A protein surface built from helices, with greasy side chains lying among charged ones, asks a binder to cover nonpolar area without stranding charges away from water. The target here was a 4'-phosphopantetheinyl transferase superfamily protein from Micrococcales, or possibly one domain of it. Binding was never measured; all structures and outcomes below were computed predictions.

Target sequence: MTGQEENVLGMGTWMTLLGYTEFYADGILSALFEKASREVDVGIQYLLKKEANKAYNTWLARKEALAGVFGVRITELSSWARLDAAIWVRNGIAHGSGGLTRMQKAQEAGKAILVGVPLNEGRLVLSAMSVATCADVCCEFVEELDLATRKELSQS

Starting minibinder, 63 residues: MRERERERERERLFPGVSLEEFREFFRPIRELARKAKSRDSRALRRIAQVIAEFADKLRRRRR

Predicted starting complex, target first:
């Protein structure tokens, strides 16, 4: 596999891994809201549905719903800083094929380093190793989120 | 209403996938990622293959 082919495959894989991680988190949130809805009256069920619909739009919304409604603070998970950095890398991929936005340039060095993605003249350089790091981060987050929500999903 | 709309949106992207299926999807990827410490192009190809098989599984459920 050439370096250019590896970088293109890496970008696609990076995007897909984060997408699946987002759908897993959305699945956890859906299960939490469904369980909570079984324990309350119809009027409160309506309010929970409104809150649930807001929660699926962004990582900020997911974070706020998990913490504020269910007491699950994903920012305290050991994988969170690296997942947040992986999301940051995805923004560079989505907006400029590896080029950084002006806001990202202000934040850049710490986050790219956390996920082992070197920068070359302001462009993200993805490799097999970068993708492997992303996969490990996503898997660690999924497992940590599962553990952190397991008690909540088991309680009535 | 909104719950059904959200469920349909999830099914359009990942039809019929349970939380347990997502967990089983990530488990082999985690094993491959933990073993890929250098230029392990075999690990990258295996990760890409796991992703492709999962995507194909989702496409078949859309039919």
């Amino acid at each position: 596999m050439t370096g250019q082919e590896e970088n293109v495959l890496g970008m696609g894989t990076w995007m897909t891994l984060l997408g699946y991680t987002e759908f897993y988190a959305d699945g956890i949130l859906s299960a939490l809201f469904e369980k909570a809805s079984r324990e309350v009256d119809v009027g409160i069920q309506y309010l929970l549905k409104k809150e649930a619909n807001k929660a699926y739009n962004t990582w900020l919304a997911r974070k706020e719903a998990l913490a504020g409604v269910f007491g699950v603070r994903i920012t305290e998970l050991s994988s969170w800083a690296r997942l947040d950095a992986a999301i940051w890398v995805r923004n560079g991929i989505a907006h400029g094929s590896g080029g950084l936005t002006r806001m990202q340039k202000a934040q850049e060095a710490g986050k790219a380093i956390l996920v082992g993605v070197p920068l070359n003249e302001g462009r993200l350089v993805l490799s097999a190793m970068s993708v492997a790091t992303c996969a490990d981060v996503c898997c660690e987050f999924v497992e940590e989120l599962d553990l952190a929500t397991r008690k909540e999903l088991s309680q009535s | 209403m909104r719950e059904r709309e959200r469920e349909r949106e999830r099914e359009r992207l990942f039809p019929g996938v349970s939380l347990e299926e997502f967990r089983e999807f990530f488990r082999p990827i985690r094993e491959l990622a933990r073993k890929a410490k250098s230029r392990d192009s075999r690990a990258l190809r295996r990760i890409a293959q796991v992703i492709a098989e999962f995507a194909d599984k989702l496409r078949r459920r859309r039919r």

The starting design could not be placed on the target with confidence. Each step made one or more swaps in the working design, the best binder up to that point, and was judged against it.

Swapping serine 41 to glutamate was predicted to boost binding. The new side chain, in the binder's third helix, lay near the similarly charged target Glu6, so its contacts did not explain the gain. This variant became the working design.

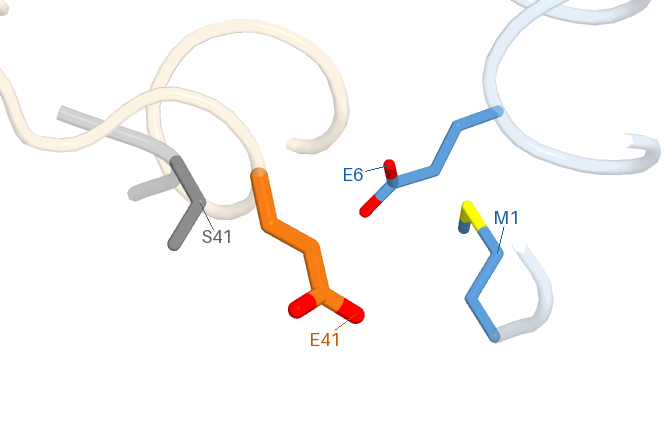
Serine 41 to glutamate, with the old side chain gray, the new one orange, and target Met1 and Glu6 blue. In every panel, a dashed line is a polar contact in that particular model; the discussion ignores those that don't recur across predictions.

Together, arginine 10 to tryptophan, phenylalanine 25 to leucine, arginine 30 to asparagine and aspartate 40 to methionine ranked far lower. No reliable pose remained. Binder Phe25 had rested on target Tyr20, and binder Arg30 had formed salt bridges with target Asp136, Glu140 and Glu143. Either loss could have mattered.

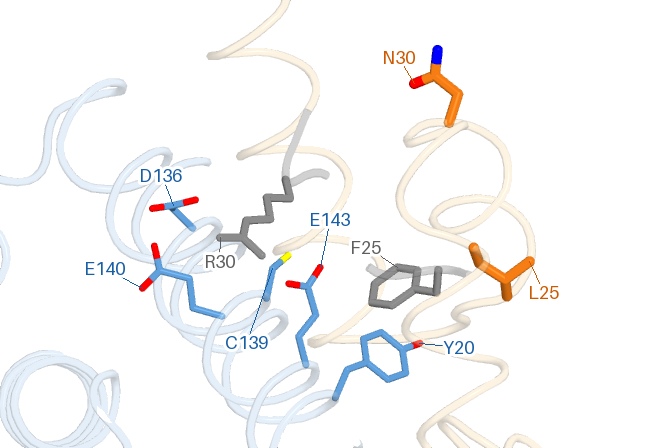
Arginine 30 to asparagine and phenylalanine 25 to leucine, overlaid on the earlier pose near target Tyr20, Asp136, Glu140 and Glu143.

The step combining arginine 6 to leucine, glutamate 7 to methionine, alanine 33 to phenylalanine and glutamate 41 to lysine was expected to reduce affinity sharply. Placement became uncertain. Binder Ala33 had sat against target Ala132, perhaps leaving no room for a ring, though that swap was not isolated.

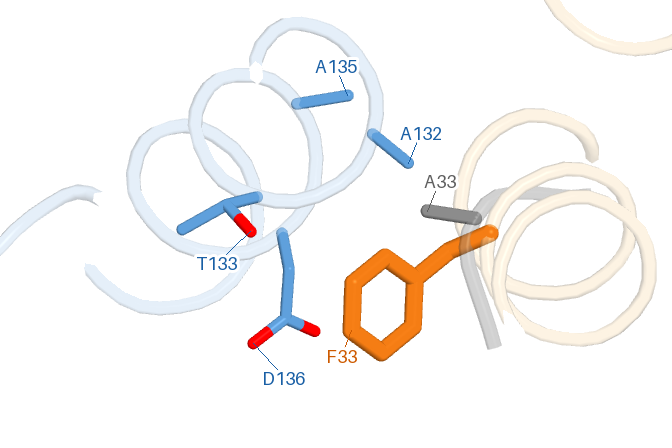
Alanine 33 to phenylalanine beside target Ala132, Thr133, Ala135 and Asp136.

Leucine 44 to phenylalanine was predicted to boost binding greatly and was carried forward. The leucine, in the third helix, had touched target Leu9, Gly10, Thr13 and Val131; in a shifted pose, the ring met target Glu6, Leu9, Gly10 and Ala128. A broad ring plausibly filled the space left by glycine and alanine better. Binder Arg39 also reached target Met1 and Thr2.

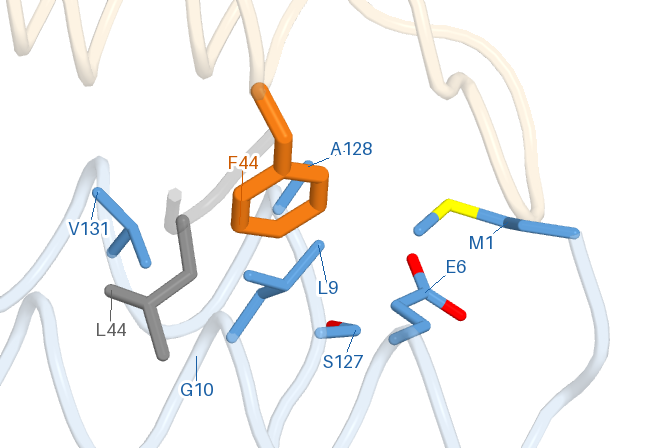
Leucine 44 to phenylalanine near target Glu6, Leu9, Gly10 and Ala128, with the old binder overlaid on the new pose.

Isoleucine 51 to glutamate left the ranking essentially unchanged and was not kept. This third-helix position still touched target Thr16 and added a hydrogen bond to target Thr13, perhaps offset by the cost of partly burying a charge.

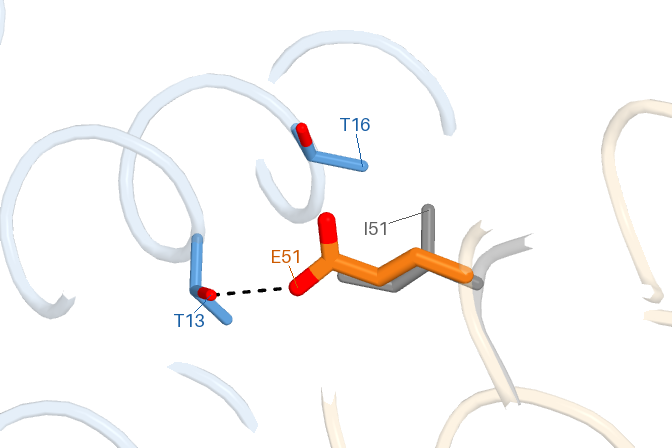
Isoleucine 51 to glutamate beside target Thr13 and Thr16.

Alanine 43 to leucine ranked far lower, with no dependable pose. The alanine had made no consistent target contact, leaving the loss unexplained, although extra bulk beside binder Phe44 might have disturbed its seating.

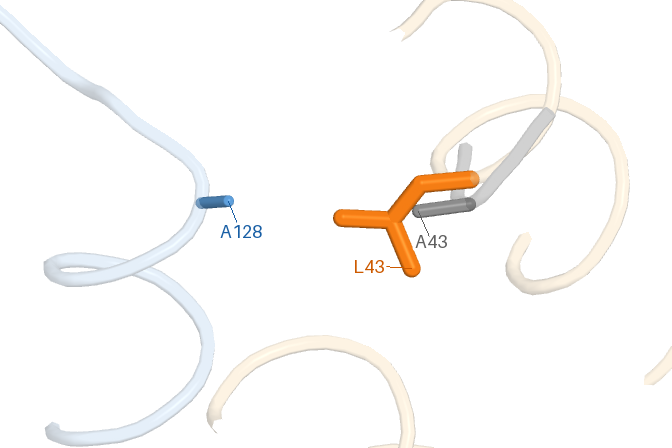
Alanine 43 to leucine near target Ala128.

Arginine 10 to phenylalanine, in the first helix, was predicted to diminish binding severely. The binder could no longer be placed reliably. The arginine had no stable target partner at this stage, so the contacts offered no explanation.

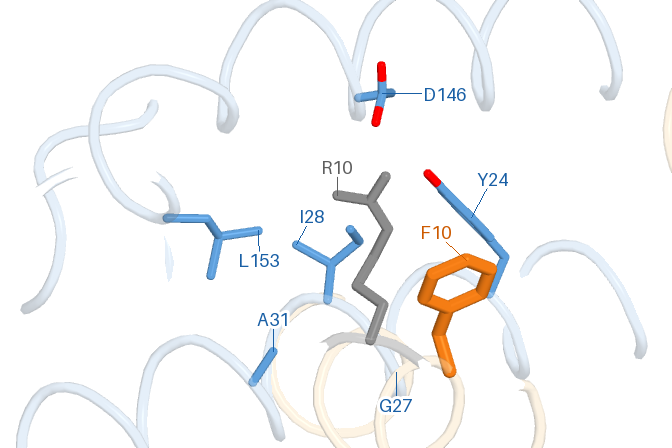
Arginine 10 to phenylalanine, overlaid on the earlier pose near target Tyr24, Ile28, Ala31 and Asp146.

Arginine 6 to tryptophan ranked about level and was set aside. Where the arginine had made no lasting contact, the ring lay against target Ala31, Leu32, Arg150 and Leu153. Added contact from the first helix thus brought no evident benefit.

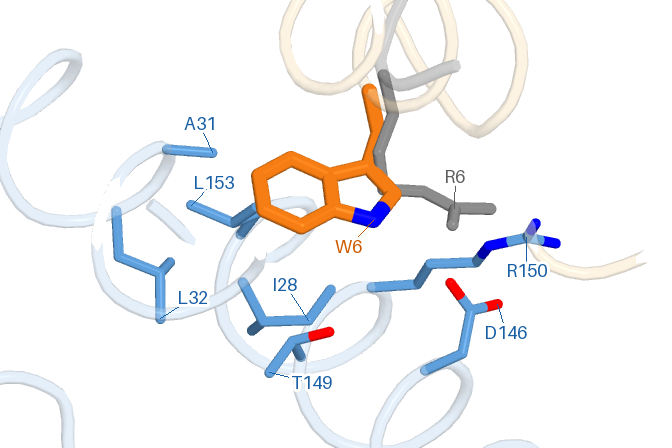
Arginine 6 to tryptophan among target Ala31, Leu32, Arg150 and Leu153.

Glutamate 3 to arginine, glutamate 9 to isoleucine, arginine 30 to valine and phenylalanine 44 to tryptophan were jointly expected to enhance affinity, and all entered the working design. Binder Trp44 kept the phenylalanine's partners, added target Met1, Ser127 and Val131, and hydrogen-bonded to target Glu6. Binder Val30 lay against target Ala135 and Asp136, giving up a salt bridge to the latter. Binder position 9 lost its bridge to target Arg38, and position 3 stayed unengaged. The larger ring, with its hydrogen-bond donor, was a plausible contributor but was not tested alone.

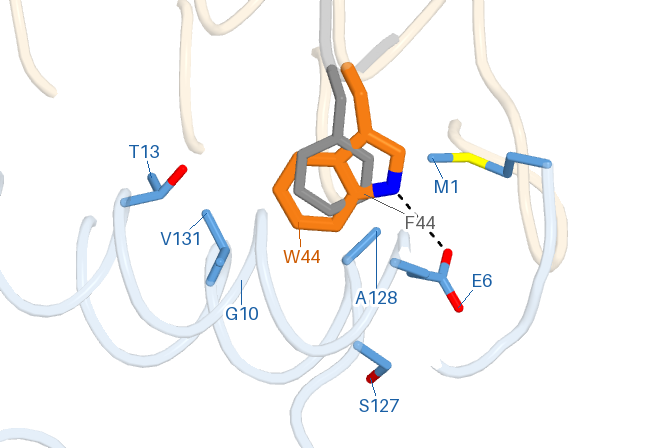
Phenylalanine 44 to tryptophan among target Met1, Glu6, Gly10, Ser127, Ala128 and Val131.

Isoleucine 29 to alanine was expected to reduce affinity greatly, and the pose became uncertain. From the second helix, the isoleucine had spanned target Leu17 and Ala135, a nonpolar gap that a methyl group probably could not fill.

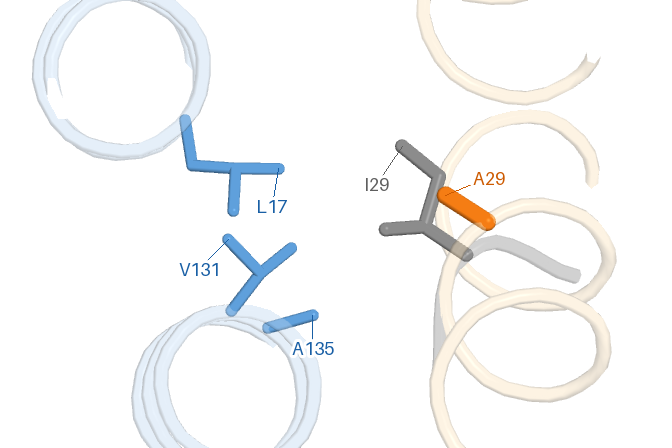
Isoleucine 29 to alanine near target Leu17, Val131 and Ala135.

A step comprising methionine 1 to phenylalanine, valine 30 to histidine, arginine 39 to aspartate and tryptophan 44 to tyrosine ranked lower. Binder Tyr44 covered less of the target and lacked the hydrogen bond to target Glu6, while loop residue 39 released the target's amino terminus. Binder His30 hydrogen-bonded to the backbone of target Ala132, and binder position 1 remained free. The losses at 39 and 44 may both have contributed.

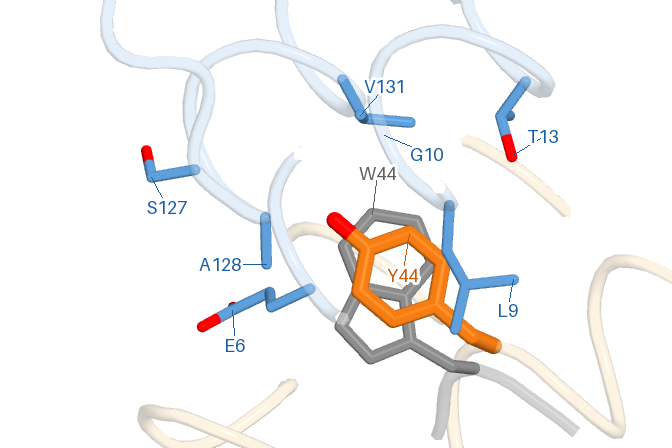
Tryptophan 44 to tyrosine among target Glu6, Leu9, Gly10 and Val131.

Valine 30 to isoleucine made little difference to predicted binding, so valine stayed. Both branched side chains met target Ala135 and Asp136, suggesting that the extra carbon found nothing useful to cover.

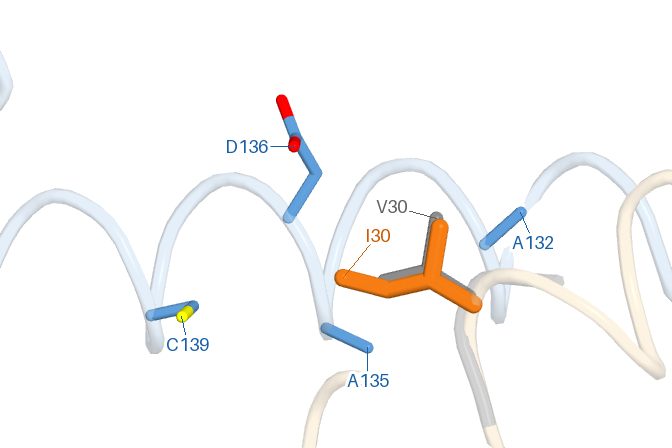
Valine 30 to isoleucine beside target Ala135 and Asp136.

Arginine 10 to tyrosine, proline 15 to valine, isoleucine 51 to tyrosine and leucine 58 to tyrosine were together predicted to diminish binding substantially. The pose moved. Binder Arg10 had by now formed a salt bridge with target Asp146, which tyrosine could not replace. Binder position 58 lost target Tyr20, and binder Phe14, next to the replaced proline, lost target Tyr24 and Gly27. New contacts from binder Tyr51 and Phe22 apparently did not compensate.

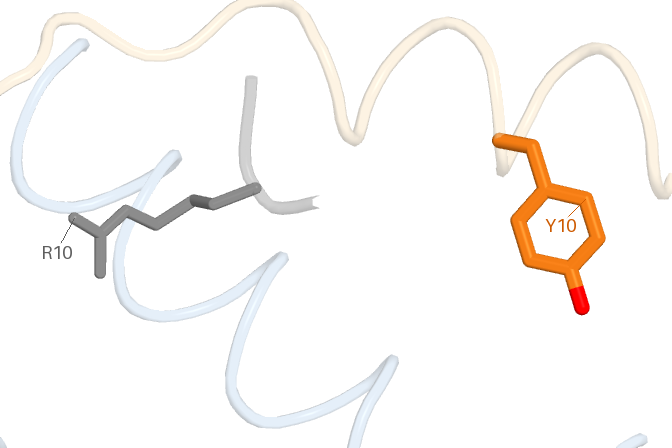
Arginine 10 to tyrosine, with the old binder overlaid on the new pose and no target residue near enough to draw.

With arginine 27 to threonine, arginine 34 to glutamate, arginine 39 to glutamate and leucine 58 to isoleucine, the design ranked far lower. Binder positions 39 and 58 kept their partners, but the salt bridges from binder Arg27 to target Glu143 and from binder Arg34 to target Asp136 disappeared. A more negative binder probably suited this acidic surface poorly.

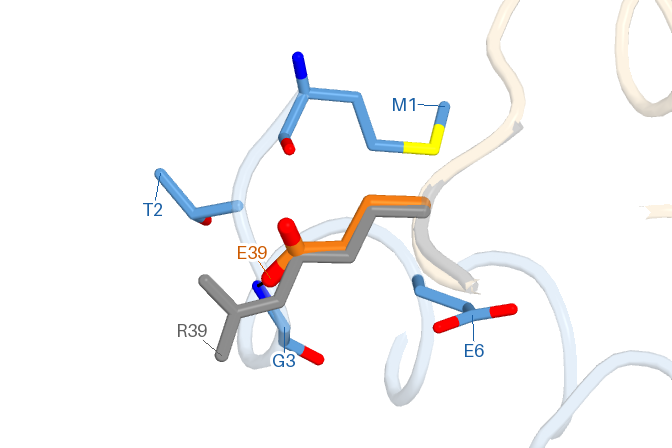
Arginine 39 to glutamate beside target Met1, Thr2, Gly3 and Glu6.

Leucine 13 to tyrosine left expected affinity much the same and was not adopted. The ring retained target Ala31 and Glu34, reached target Ser30 and hydrogen-bonded to the glutamate, a bond perhaps worth little in competition with water.

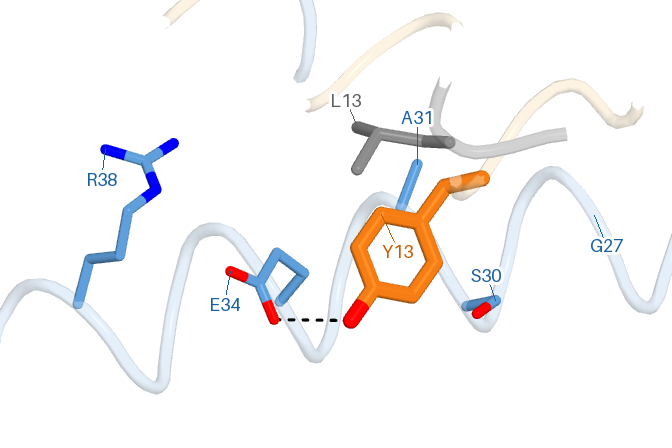
Leucine 13 to tyrosine near target Ser30, Ala31 and Glu34.

Arginine 6 to glutamine ranked alongside the working design, which was retained. The arginine had touched target Ser154 and lain near the positive target Arg150; glutamine touched target Leu153 instead. As with tryptophan earlier, the result suggested a tolerant position.

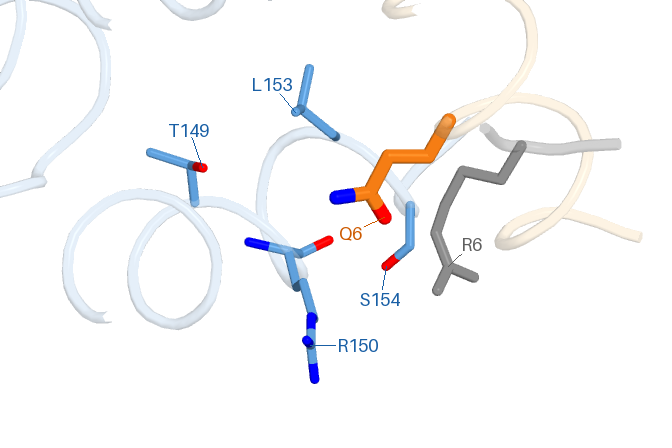
Arginine 6 to glutamine near target Arg150, Leu153 and Ser154, with the old binder overlaid on the new pose.

Aspartate 40 to proline had no clear effect on predicted binding and was dropped. The loop aspartate had only grazed target Met1 and Glu6. Proline settled against that methionine, but binder Arg39 lost target Met1 and Thr2 and binder Arg34 lost its salt bridge, possibly an even trade.

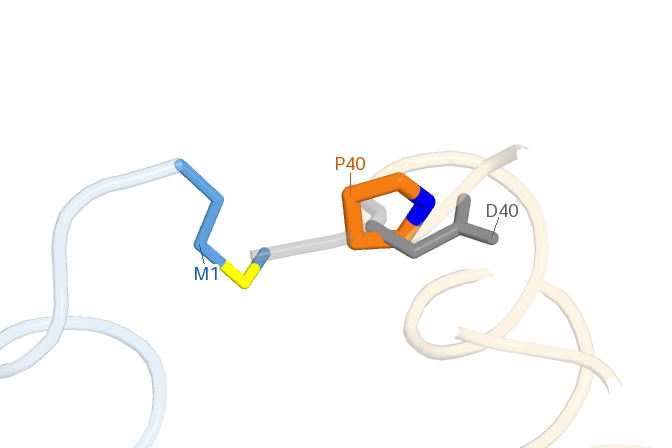
Aspartate 40 to proline beside target Met1.

Combining isoleucine 9 to valine, leucine 13 to phenylalanine, phenylalanine 26 to lysine and arginine 34 to methionine was expected to reduce affinity steeply. No trustworthy pose emerged. Binder Phe26 had nestled among target Leu17, Cys138, Cys139 and Val142, a greasy patch likely to disfavor lysine. Methionine also could not replace the salt bridge to target Asp136, so no single cause was established.

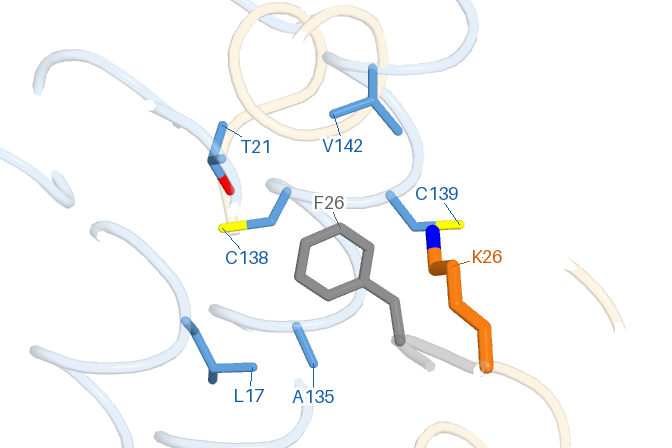
Phenylalanine 26 to lysine, overlaid on the earlier pose near target Leu17, Cys138, Cys139 and Val142.

The best design overall came from the ninth step and differed from the start by Arg3, Ile9, Val30, Glu41 and Trp44. It ranked far higher than the starting design and had a confidently predicted interface.

Final sequence: MRRRERERIRERLFPGVSLEEFREFFRPIVELARKAKSRDERAWRRIAQVIAEFADKLRRRRR

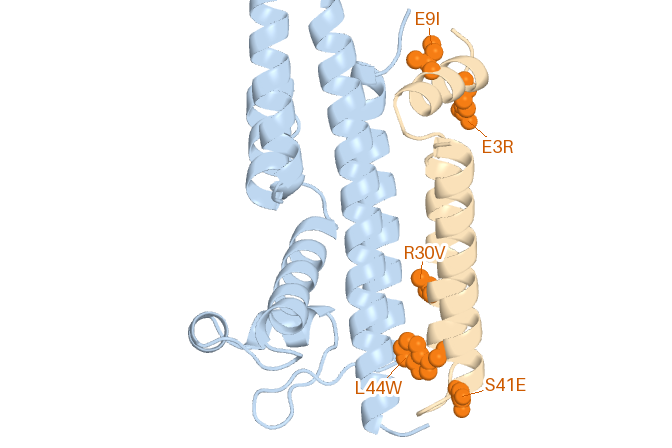
The final complex, with the target pale blue, the binder pale orange and side chains that differ from the start as orange spheres.

The predictions favored a large aromatic side chain at binder position 44, against target Glu6, Leu9, Gly10 and Ala128. Phenylalanine alone ranked far above leucine, and tryptophan belonged to the best combination. They also favored a nonpolar face on the second helix, most directly shown for binder Ile29 against target Leu17 and Ala135. Binder Phe25, Phe26 and a small Ala33 appeared to belong to that face, though they were changed only in groups, while binder Phe22, Phe54 and Leu58 covered target Tyr20.

Around this core, the favored design set binder Arg10, Arg23, Arg27 and Arg34 against target Asp146, Glu143 and Asp136, and laid binder Arg39 along the target's amino terminus. Binder positions 6, 13, 30, 40 and 51 tolerated the single swaps tried without benefit. The predictions argued against trimming position 29 to alanine, enlarging position 43 to leucine or placing an aromatic ring at position 10. On the weaker evidence of combined swaps, they also disfavored putting charge into the nonpolar core or stripping positive charge from its rim.